Mutations in a minibinder against a plant cytochrome P450

The surface covered by the binder combined β-strands, neighbouring loops and a short helical stretch of a cytochrome P450 from Petrosaviidae. All structures and effects on binding given here came from computational prediction, not from experiments.

Target sequence: MIAVMFTLQKKEPDVYTDTMIRGLCTSLFSAGTDTILADTEWAMSLLLNHPAALKKAHAEIDRCVGTSRLVSAEDLSRLTYLQCIIRETLRLYPAAPLLLPHQSYADCKIGGHTIPSGTMLIVNVYAIHRDPNMWEDPMKFKPERFEDGKAEGLFMIPFGMGRRKCPGEAMALRTIGLVLGALIQCFYWNLVDSVEVDMTERGEEFVIHKAVPFEALCKPRAPMYDVLKRL

Starting binder, 76 residues: NEEDEETLKALQKAVDETTDDSGIIDKVKLYKKLKEITEKQKGKKNPLAWAILKSKNGPPVLIKLDSKGEEAIKVF

Modelled complex:
Amino acid sequence: MIAVMFTLQKKEPDVYTDTMIRGLCTSLFSAGTDTILADTEWAMSLLLNHPAALKKAHAEIDRCVGTSRLVSAEDLSRLTYLQCIIRETLRLYPAAPLLLPHQSYADCKIGGHTIPSGTMLIVNVYAIHRDPNMWEDPMKFKPERFEDGKAEGLFMIPFGMGRRKCPGEAMALRTIGLVLGALIQCFYWNLVDSVEVDMTERGEEFVIHKAVPFEALCKPRAPMYDVLKRL
Amino acid sequence: NEEDEETLKALQKAVDETTDDSGIIDKVKLYKKLKEITEKQKGKKNPLAWAILKSKNGPPVLIKLDSKGEEAIKVF
């Protein structure tokens, strides 16, 4: 789990910064899941490639939380742009893009066809989240599509739907929000050598990770030093 | 139509190539193939909503490709 966060730095990494990142992750994750870390890495990678979105999230956190303490779970509902970033990240890079396949327990009809009991259902979330009939510019990262209820009625199922929906959705969203919010609150983030982050997926595991480890230039924010020292 | 038939053939091939002799689907490999099929279909009108496919040594496979809710999904 913590090892994923080690790849947030590259080239002349400040050893002090590494310790701060590890301490922050330890304080926020007692035992994070592989899916949550994967989605957090995707979100940070997207933000590095979209600095206006990162800057806006940073300004929101400073306005709503300030610099005298870490972001907490109670803050997340007020961090509406951060929530938009998380939702857009999960639209583009859900950790389980086919969800969990399920078998039917009864016959049913779909489009006039009888679908026998025992049929394996596979939901292509990748296709659903990129449907151009549903999503404008479906391949683009645009957190603003979720601002002010604009995406009400848009179909998004990163955790599934119905009675088989992921029971850990609320915990996962809270944990992603805390880690992502704290990383944005505590550090300045920049591309290494102005090279955009490689968004290629590694398709060797059930949870979809980046093929190329996330790397970034990271600098602790001076107003956060006292908070970071207490970690 | 012919585009739908090509898509169905690609989906059936993806399931066949990712299903082992016991009828178990390698979901990681299947995702890669479904992603490729989806990327080839972007910008096309009237994409398939559903595909019902045969599995050589396992149960039938239904792939949902659109966002529409179906009452029938309740049995899954």
């Amino acid at each position: 789990m913590i090892a994923v966060m080690f790849t947030l730095q590259k080239k002349e990494p400040d050893v002090y910064t590494d310790t701060m990142i590890r301490g922050l992750c330890t304080s926020l994750f007692s035992a994070g899941t592989d899916t949550i870390l994967a989605d957090t890495e995707w979100a940070m990678s997207l933000l590095l490639n979209h600095p206006a979105a990162l800057k806006k999230a940073h300004a929101e956190i400073d306005r709503c939380v300030g610099t005298s303490r870490l972001v907490s779970a109670e803050d997340l509902s007020r961090l509406t742009y951060l929530q938009c970033i998380i939702r857009e990240t999960l639209r583009l890079y859900p950790a389980a893009p086919l969800l969990l396949p399920h078998q039917s327990y009864a016959d049913c009809k779909i489009g006039g066809h009888t679908i026998p009991s025992g049929t394996m259902l596979i939901v292509n979330v990748y296709a659903i989240h990129r449907d151009p009939n549903m999503w404008e510019d479906p391949m683009k990262f645009k957190p603003e599509r979720f601002e002010d209820g604009k995406a009400e009625g848009l179909f998004m199922i990163p955790f599934g739907m119905g009675r088989r929906k992921c029971p850990g959705e609320a915990m996962a969203l809270r944990t992603i929000g805390l880690v992502l919010g704290a990383l944005i609150q505590c550090f300045y983030w920049n591309l290494v050598d102005s090279v955009e982050v490689d968004m290629t997926e590694r398709g060797e595991e059930f949870v979809i990770h980046k093929a190329v480890p996330f790397e970034a230039l990271c600098k602790p924010r001076a107003p956060m030093y006292d908070v970071l020292k207490r970690l | 139509n012919e585009e739908d038939e090509e898509t169905l053939k690609a989906l059936q091939k993806a399931v066949d190539e990712t299903t082992d002799d016991s009828g178990i689907i390698d979901k990681v490999k299947l995702y890669k193939k479904l992603k490729e099929i989806t990327e080839k279909q972007k910008g096309k009108k009237n994409p398939l909503a559903w595909a019902i496919l045969k599995s050589k040594n396992g149960p039938p496979v239904l792939i949902k490709l659109d966002s529409k809710g179906e009452e029938a999904i309740k049995v899954f």

Each round mutated the reference, the best design up to that point, and was compared with it. Mutated residues always belong to the binder, and their contact partners to the target.

Round 1. Lys35Met with Leu65Arg was predicted to weaken binding greatly. Lys35, in the binder's second helix, had lain against target Tyr126 and formed a salt bridge with Glu201, which methionine cannot do. Loop residue Leu65 had only grazed the target. The variant could not be placed reliably, so its contacts were unknown.

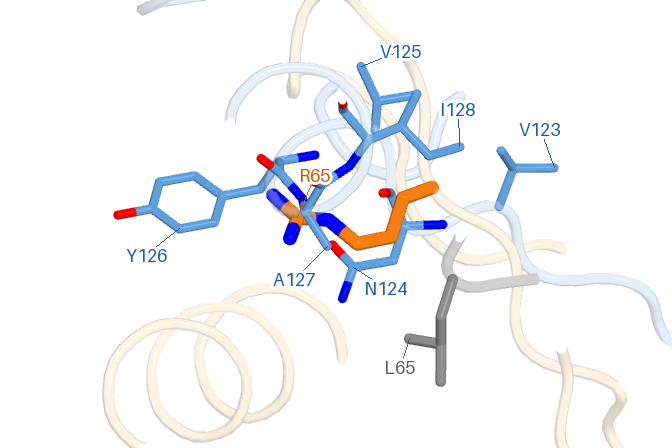
Leu65Arg overlaid on the earlier pose near target Asn124, Ala127 and Ile128, with the old side chain gray, the new one orange and target residues blue. Each close-up shows one of several predicted models, with close polar atoms joined by dashes; the text goes by what most predictions agree on, which may be fewer bonds.

Round 2. A large weakening was predicted for Pro47Tyr with Ile63Ser, and no dependable pose emerged. Pro47, in a loop, had just brushed target Asn133, as had Ile63, in the second strand, Ile122 and Asn124. Such marginal contacts did not explain the result; the binder's own fold may have suffered.

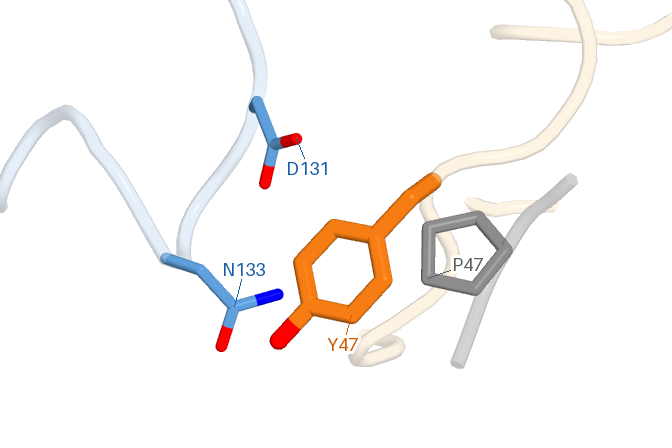
Pro47Tyr beside target Asp131 and Asn133.

Round 3. Lys27Glu and Val75Leu together were predicted to weaken binding severely. In the second helix, Glu27 kept target Pro101 but lost Phe206. In the third, Leu75 gave up contacts with Ala106 and Cys108 and a backbone hydrogen bond to Tyr105, merely skimming Lys109 and Ile110. The whole binder shifted, obscuring each mutation's role.

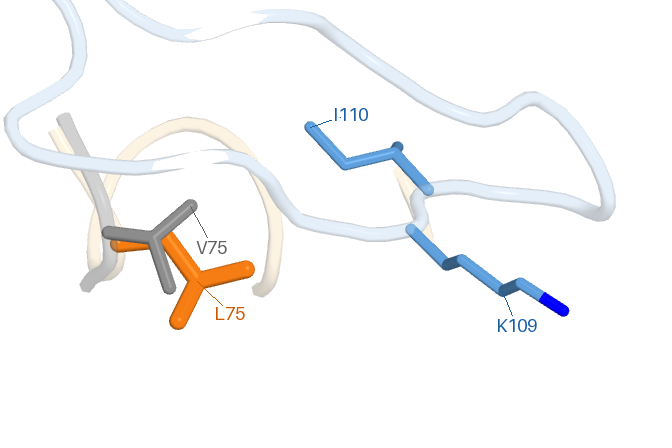
Val75Leu near target Lys109 and Ile110, with the old binder overlaid on the new pose.

Round 4. Val28Tyr with Lys64Val was predicted to strengthen binding, and the variant became the reference. In the second helix, Tyr28 exchanged target Glu204 and Glu205 for Arg202, Gly203 and Ile208. Val64 retained the second strand's backbone hydrogen bonds to Ile122 and Asn124 and added contact with Val123. The larger ring and the strand-favoring, nonpolar valine could each have helped.

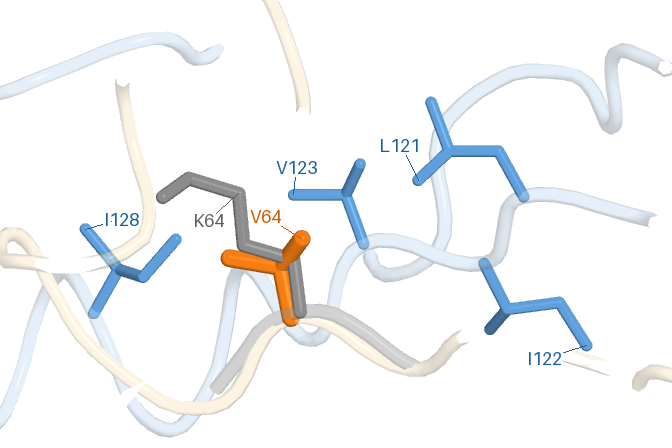
Lys64Val among target Leu121, Ile122, Val123 and Ile128.

Round 5. Binding was predicted to weaken with Pro60Tyr and Glu70Arg. Tyr60, just before the second strand, kept the backbone hydrogen bond to target Met120 and reached Pro116, while Arg70, in the third helix, kept Phe155 but lost Met161. Binder Tyr31, Leu34 and Thr38 also shed contacts, suggesting a less well seated second helix.

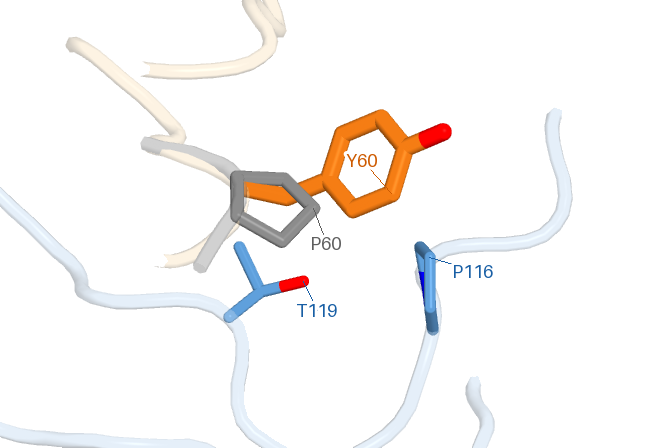
Pro60Tyr beside target Pro116 and Thr119.

Round 6. Ile25Ala with Pro60Met was likewise predicted to weaken binding. Loop residue 25 lost its faint contact with target Ile122. Met60 reached Pro116, as tyrosine had, but binder Trp50 and Leu62 lost Ile115. Proline's rigidity may have mattered more than added contact, although neither replacement was tested alone.

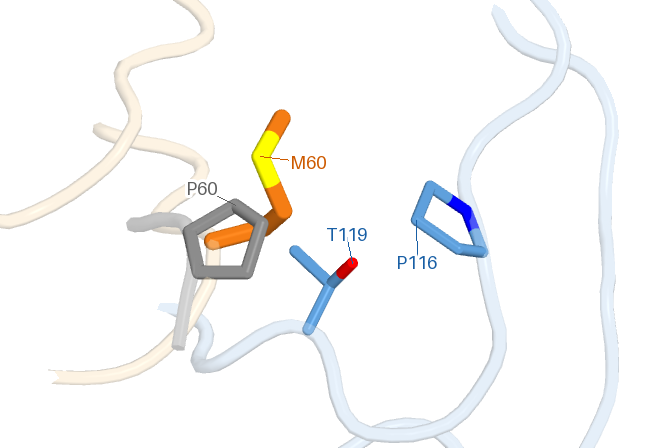
Pro60Met beside target Pro116 and Thr119.

Round 7. The pair Glu70Asn and Phe76Tyr was predicted to weaken binding. Like arginine, Asn70 lost target Met161. At the binder's C-terminus, Tyr76 gained a hydrogen bond to the Thr119 backbone but lost Ile110 and a backbone bond to Arg164, perhaps because accommodating the hydroxyl moved the ring.

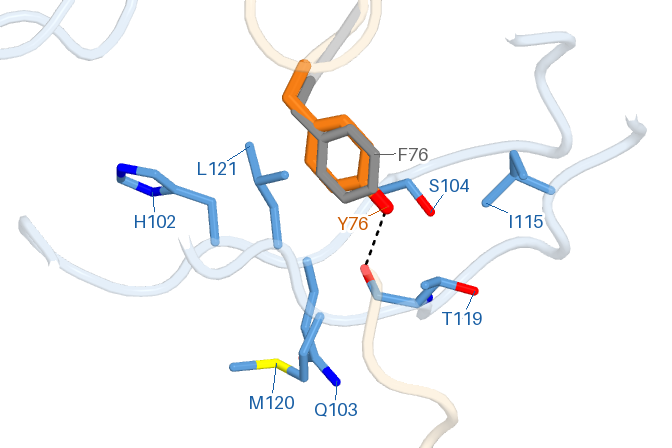
Phe76Tyr among target His102, Gln103, Ser104, Thr119 and Leu121.

Round 8. Weaker binding was predicted for Lys35Leu with Leu65Ile. Leu35 still lay against target Tyr126, but the salt bridge to Glu201 disappeared, as did binder Glu39's hydrogen bond to Tyr126. Ile65 remained peripheral. Together with round 1, this suggested that position 35 benefited from a positive charge.

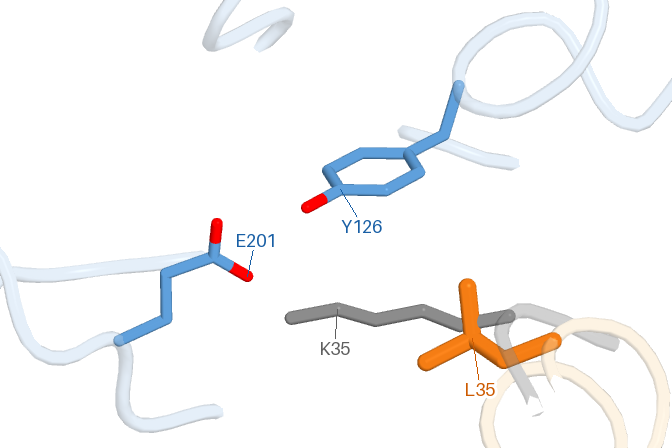
Lys35Leu beside target Tyr126 and Glu201.

Round 9. Leu62Val with Glu71Thr was predicted to leave binding essentially unchanged and was not adopted. In the second strand, Val62 preserved contact with target Ile115 and backbone bonds to Met120 and Ile122, adding Thr119 and Leu121. In the third helix, Thr71 lost Ile110 and a hydrogen bond to the Gly111 backbone. Either both changes were tolerated or they offset each other.

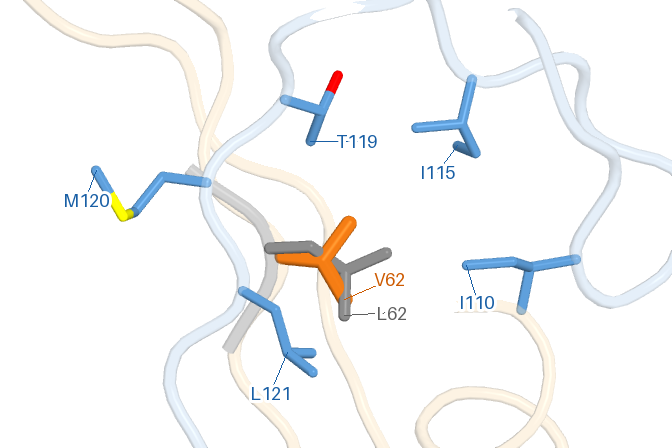
Leu62Val among target Ile115, Thr119, Met120 and Leu121.

Round 10. Lys42Arg with Ile52Leu was predicted to strengthen binding, and both were carried into the reference. Loop residue Lys42 had had no stable partner, whereas arginine's longer-reaching guanidinium hydrogen-bonded to the backbone of target Arg130. Binder Ser67 also gained a bond to Asp131. Leu52, in the first strand, loosened contact with Ile115, making arginine the likelier, though unproven, contributor.

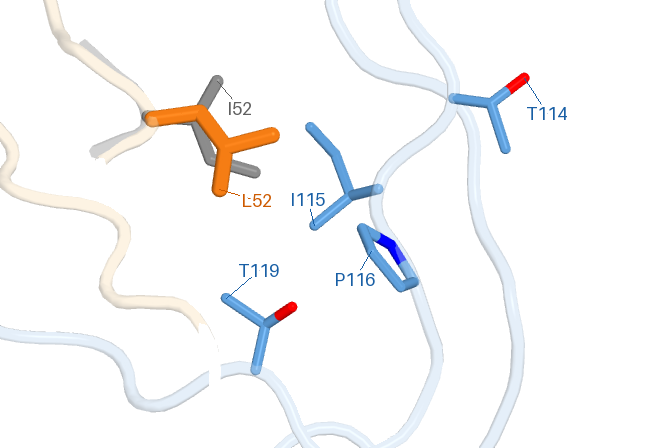
Ile52Leu near target Thr114, Ile115, Pro116 and Thr119.

Round 11. Asp66Gln and Glu70Asp were jointly predicted to weaken binding. Gln66 removed a loop charge that had sat near the similarly negative target Asp131, but the shorter Asp70 lost Met161, and binder Arg42 lost its bond to Arg130. These losses may have outweighed any relief of repulsion.

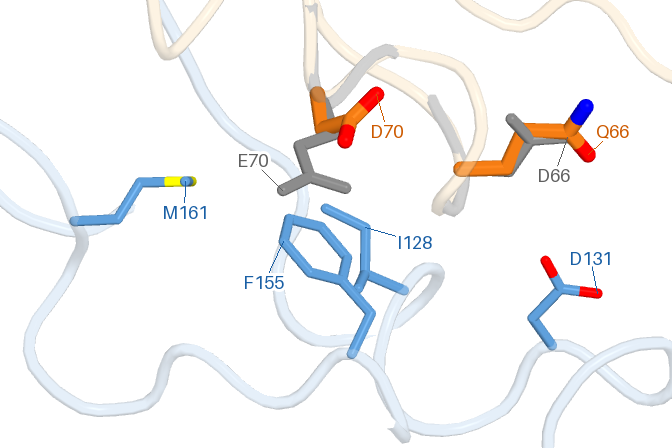
Asp66Gln and Glu70Asp with target Ile128, Asp131, Phe155 and Met161.

Round 12. Tyr31Phe with Val61Asp was predicted to weaken binding sharply, leaving no credible pose. Tyr31, in the second helix, had nestled among target Pro97, Leu98, Tyr126 and Ile208 and hydrogen-bonded to Glu201; Val61, in the second strand, had rested against Ile122. Removing the hydroxyl or placing a charge against isoleucine could each have been costly.

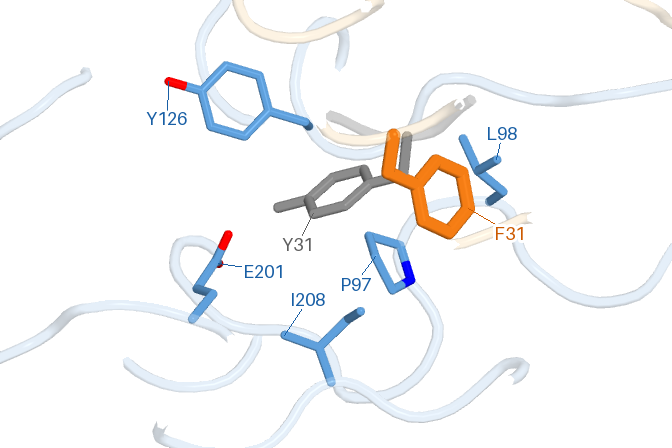
Tyr31Phe overlaid on the earlier pose among target Pro97, Leu98, Tyr126, Glu201 and Ile208.

Round 13. For Leu52Arg with Ala72Asn, the prediction was weaker binding. Arg52 met target His113, and Asn72, in the third helix, still touched Ile110. However, binder Trp50 and Leu62 lost Ile115, and Val64 lost Val123. Larger polar side chains plausibly fitted this hydrophobic patch poorly.

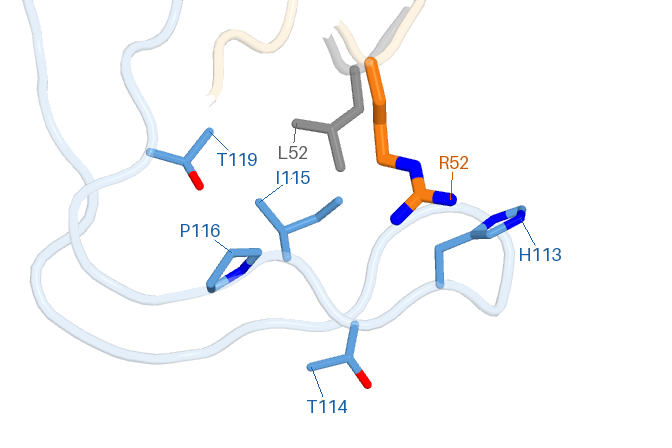
Leu52Arg near target His113, Thr114 and Ile115.

Round 14. Tyr31Trp with Trp50Gln was predicted to weaken binding drastically, and the complex could not be modelled with confidence. Tryptophan may have been too bulky for Tyr31's site and lacked its hydroxyl. Glutamine removed the first-strand ring that had covered target Ile110, His113 and Ile115. The effects could not be separated.

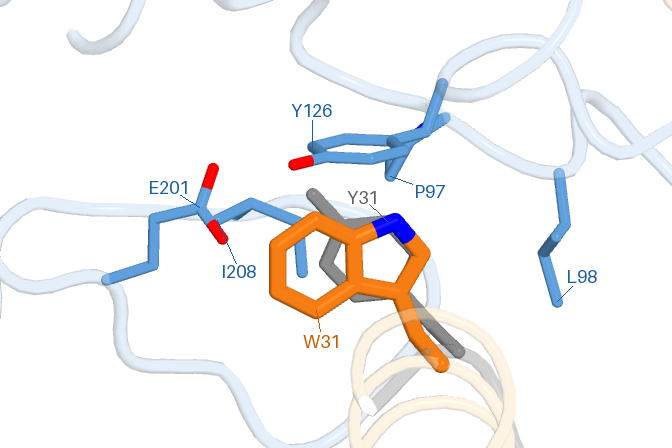
Tyr31Trp overlaid on the earlier pose among target Pro97, Leu98, Tyr126, Glu201 and Ile208.

Round 15. Combining Arg42Val and Ser67Met was predicted to weaken binding. Val42 lost the bond to target Arg130. In the loop after the second strand, Met67 traded the Asp131 hydrogen bond for contacts with Ile128, Met134, Phe155 and Met161. Binder Glu70 and Ile73 lost Phe155, so methionine may simply have displaced its neighbours.

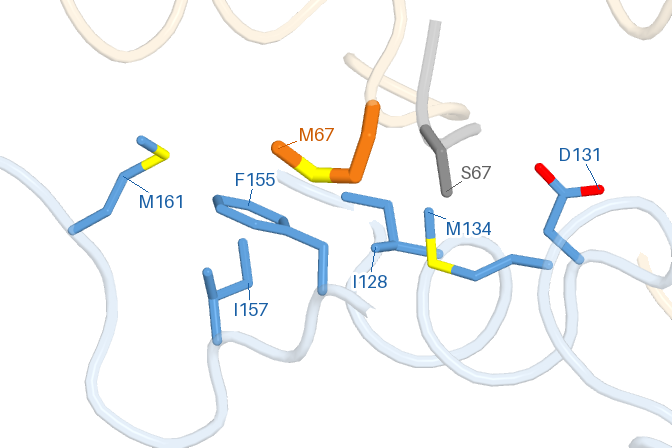
Ser67Met among target Ile128, Asp131, Met134, Phe155 and Met161.

Round 16. Arg42Ile with Leu62Arg was predicted to weaken binding greatly. Ile42 touched target Met139 instead of bonding to Arg130. Arg62 kept its backbone bonds but left Ile115 for Ile110 and Leu121, while binder Trp50 lost both isoleucines. Since valine had been accommodated at position 62, a long, charged side chain probably disrupted this nonpolar cluster.

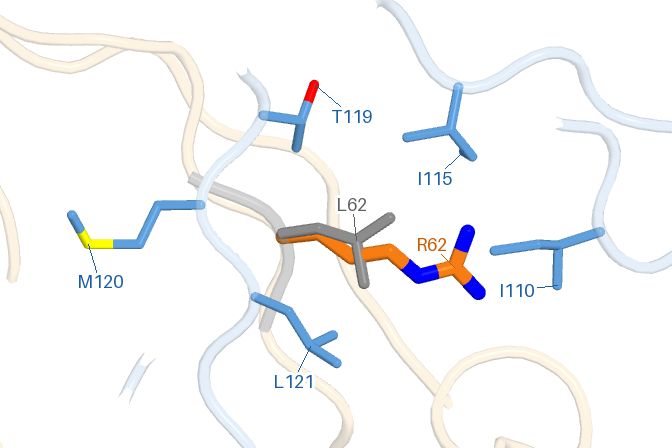
Leu62Arg among target Ile110, Ile115 and Leu121.

Round 17. Much weaker binding was predicted for Leu34Glu with Ser67Thr. In the second helix, Glu34 hydrogen-bonded to target Asn124 but lost Leu98, and binder Leu30 lost Ile122. Thr67 exchanged the Asp131 bond for Met134 and Phe155. A carboxylate in the helix's hydrophobic face was a plausible cause, though not isolated.

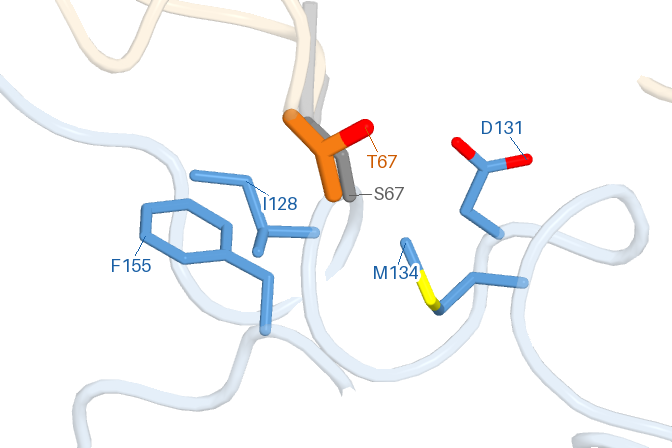
Ser67Thr near target Ile128, Asp131, Met134 and Phe155.

Round 18. Glu39Ala with Phe76Trp was predicted to weaken binding. Ala39, in the second helix, lost both the hydrogen bond and the packing with target Tyr126. Trp76 gained His102 but lost Gln103 and Ile115, and its backbone bond moved from Arg164 to Arg163. As with tyrosine, a larger ring appeared to offer no advantage.

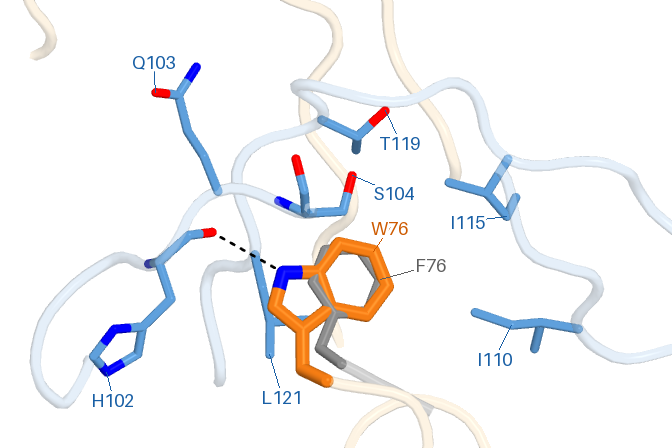
Phe76Trp among target His102, Gln103, Ser104, Ile110 and Ile115.

The best design overall was that of round 10, carrying Val28Tyr, Lys42Arg, Ile52Leu and Lys64Val. It was predicted to bind far more strongly than the starting binder, with a confidently modelled interface.

Final binder: NEEDEETLKALQKAVDETTDDSGIIDKYKLYKKLKEITEKQRGKKNPLAWALLKSKNGPPVLIVLDSKGEEAIKVF

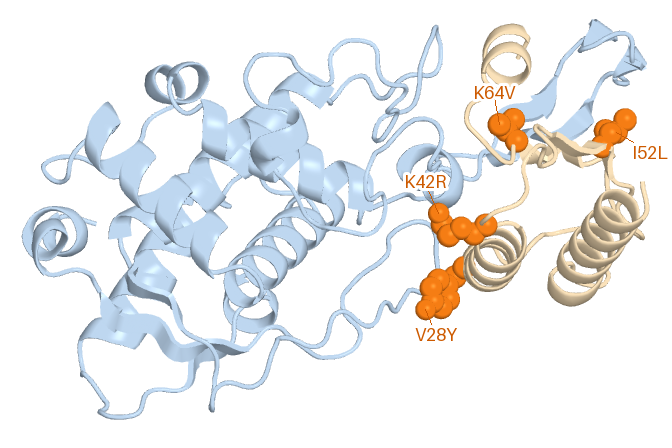
The final complex, with the target pale blue, the binder pale orange and side chains that differ from the start as orange spheres.

Because mutations came in pairs, single-position preferences remained inferences. On the binder's second helix, the predictions favored Tyr28 against target Ile208, leucines 30 and 34 against Leu98, Tyr31 and Lys35 bonded to Glu201, and polar Thr38 and Glu39 bonded to Asn124 and Tyr126. Along binder residues 60 to 64, they favored backbone pairing with target Met120, Ile122 and Asn124, with proline at 60 and aliphatic side chains at 61, 62 and 64. Binder Trp50 and Phe76 supplied aromatic cover for target Ile110 and Ile115. At the edges, binder Arg42, Ser67 and Glu70 suited target Arg130, Asp131 and Met161, respectively.

The predictions argued against charges at binder positions 34, 61 and 62, larger rings at 31 and 76, and trading away the polar contacts of Tyr31, Lys35 or Arg42.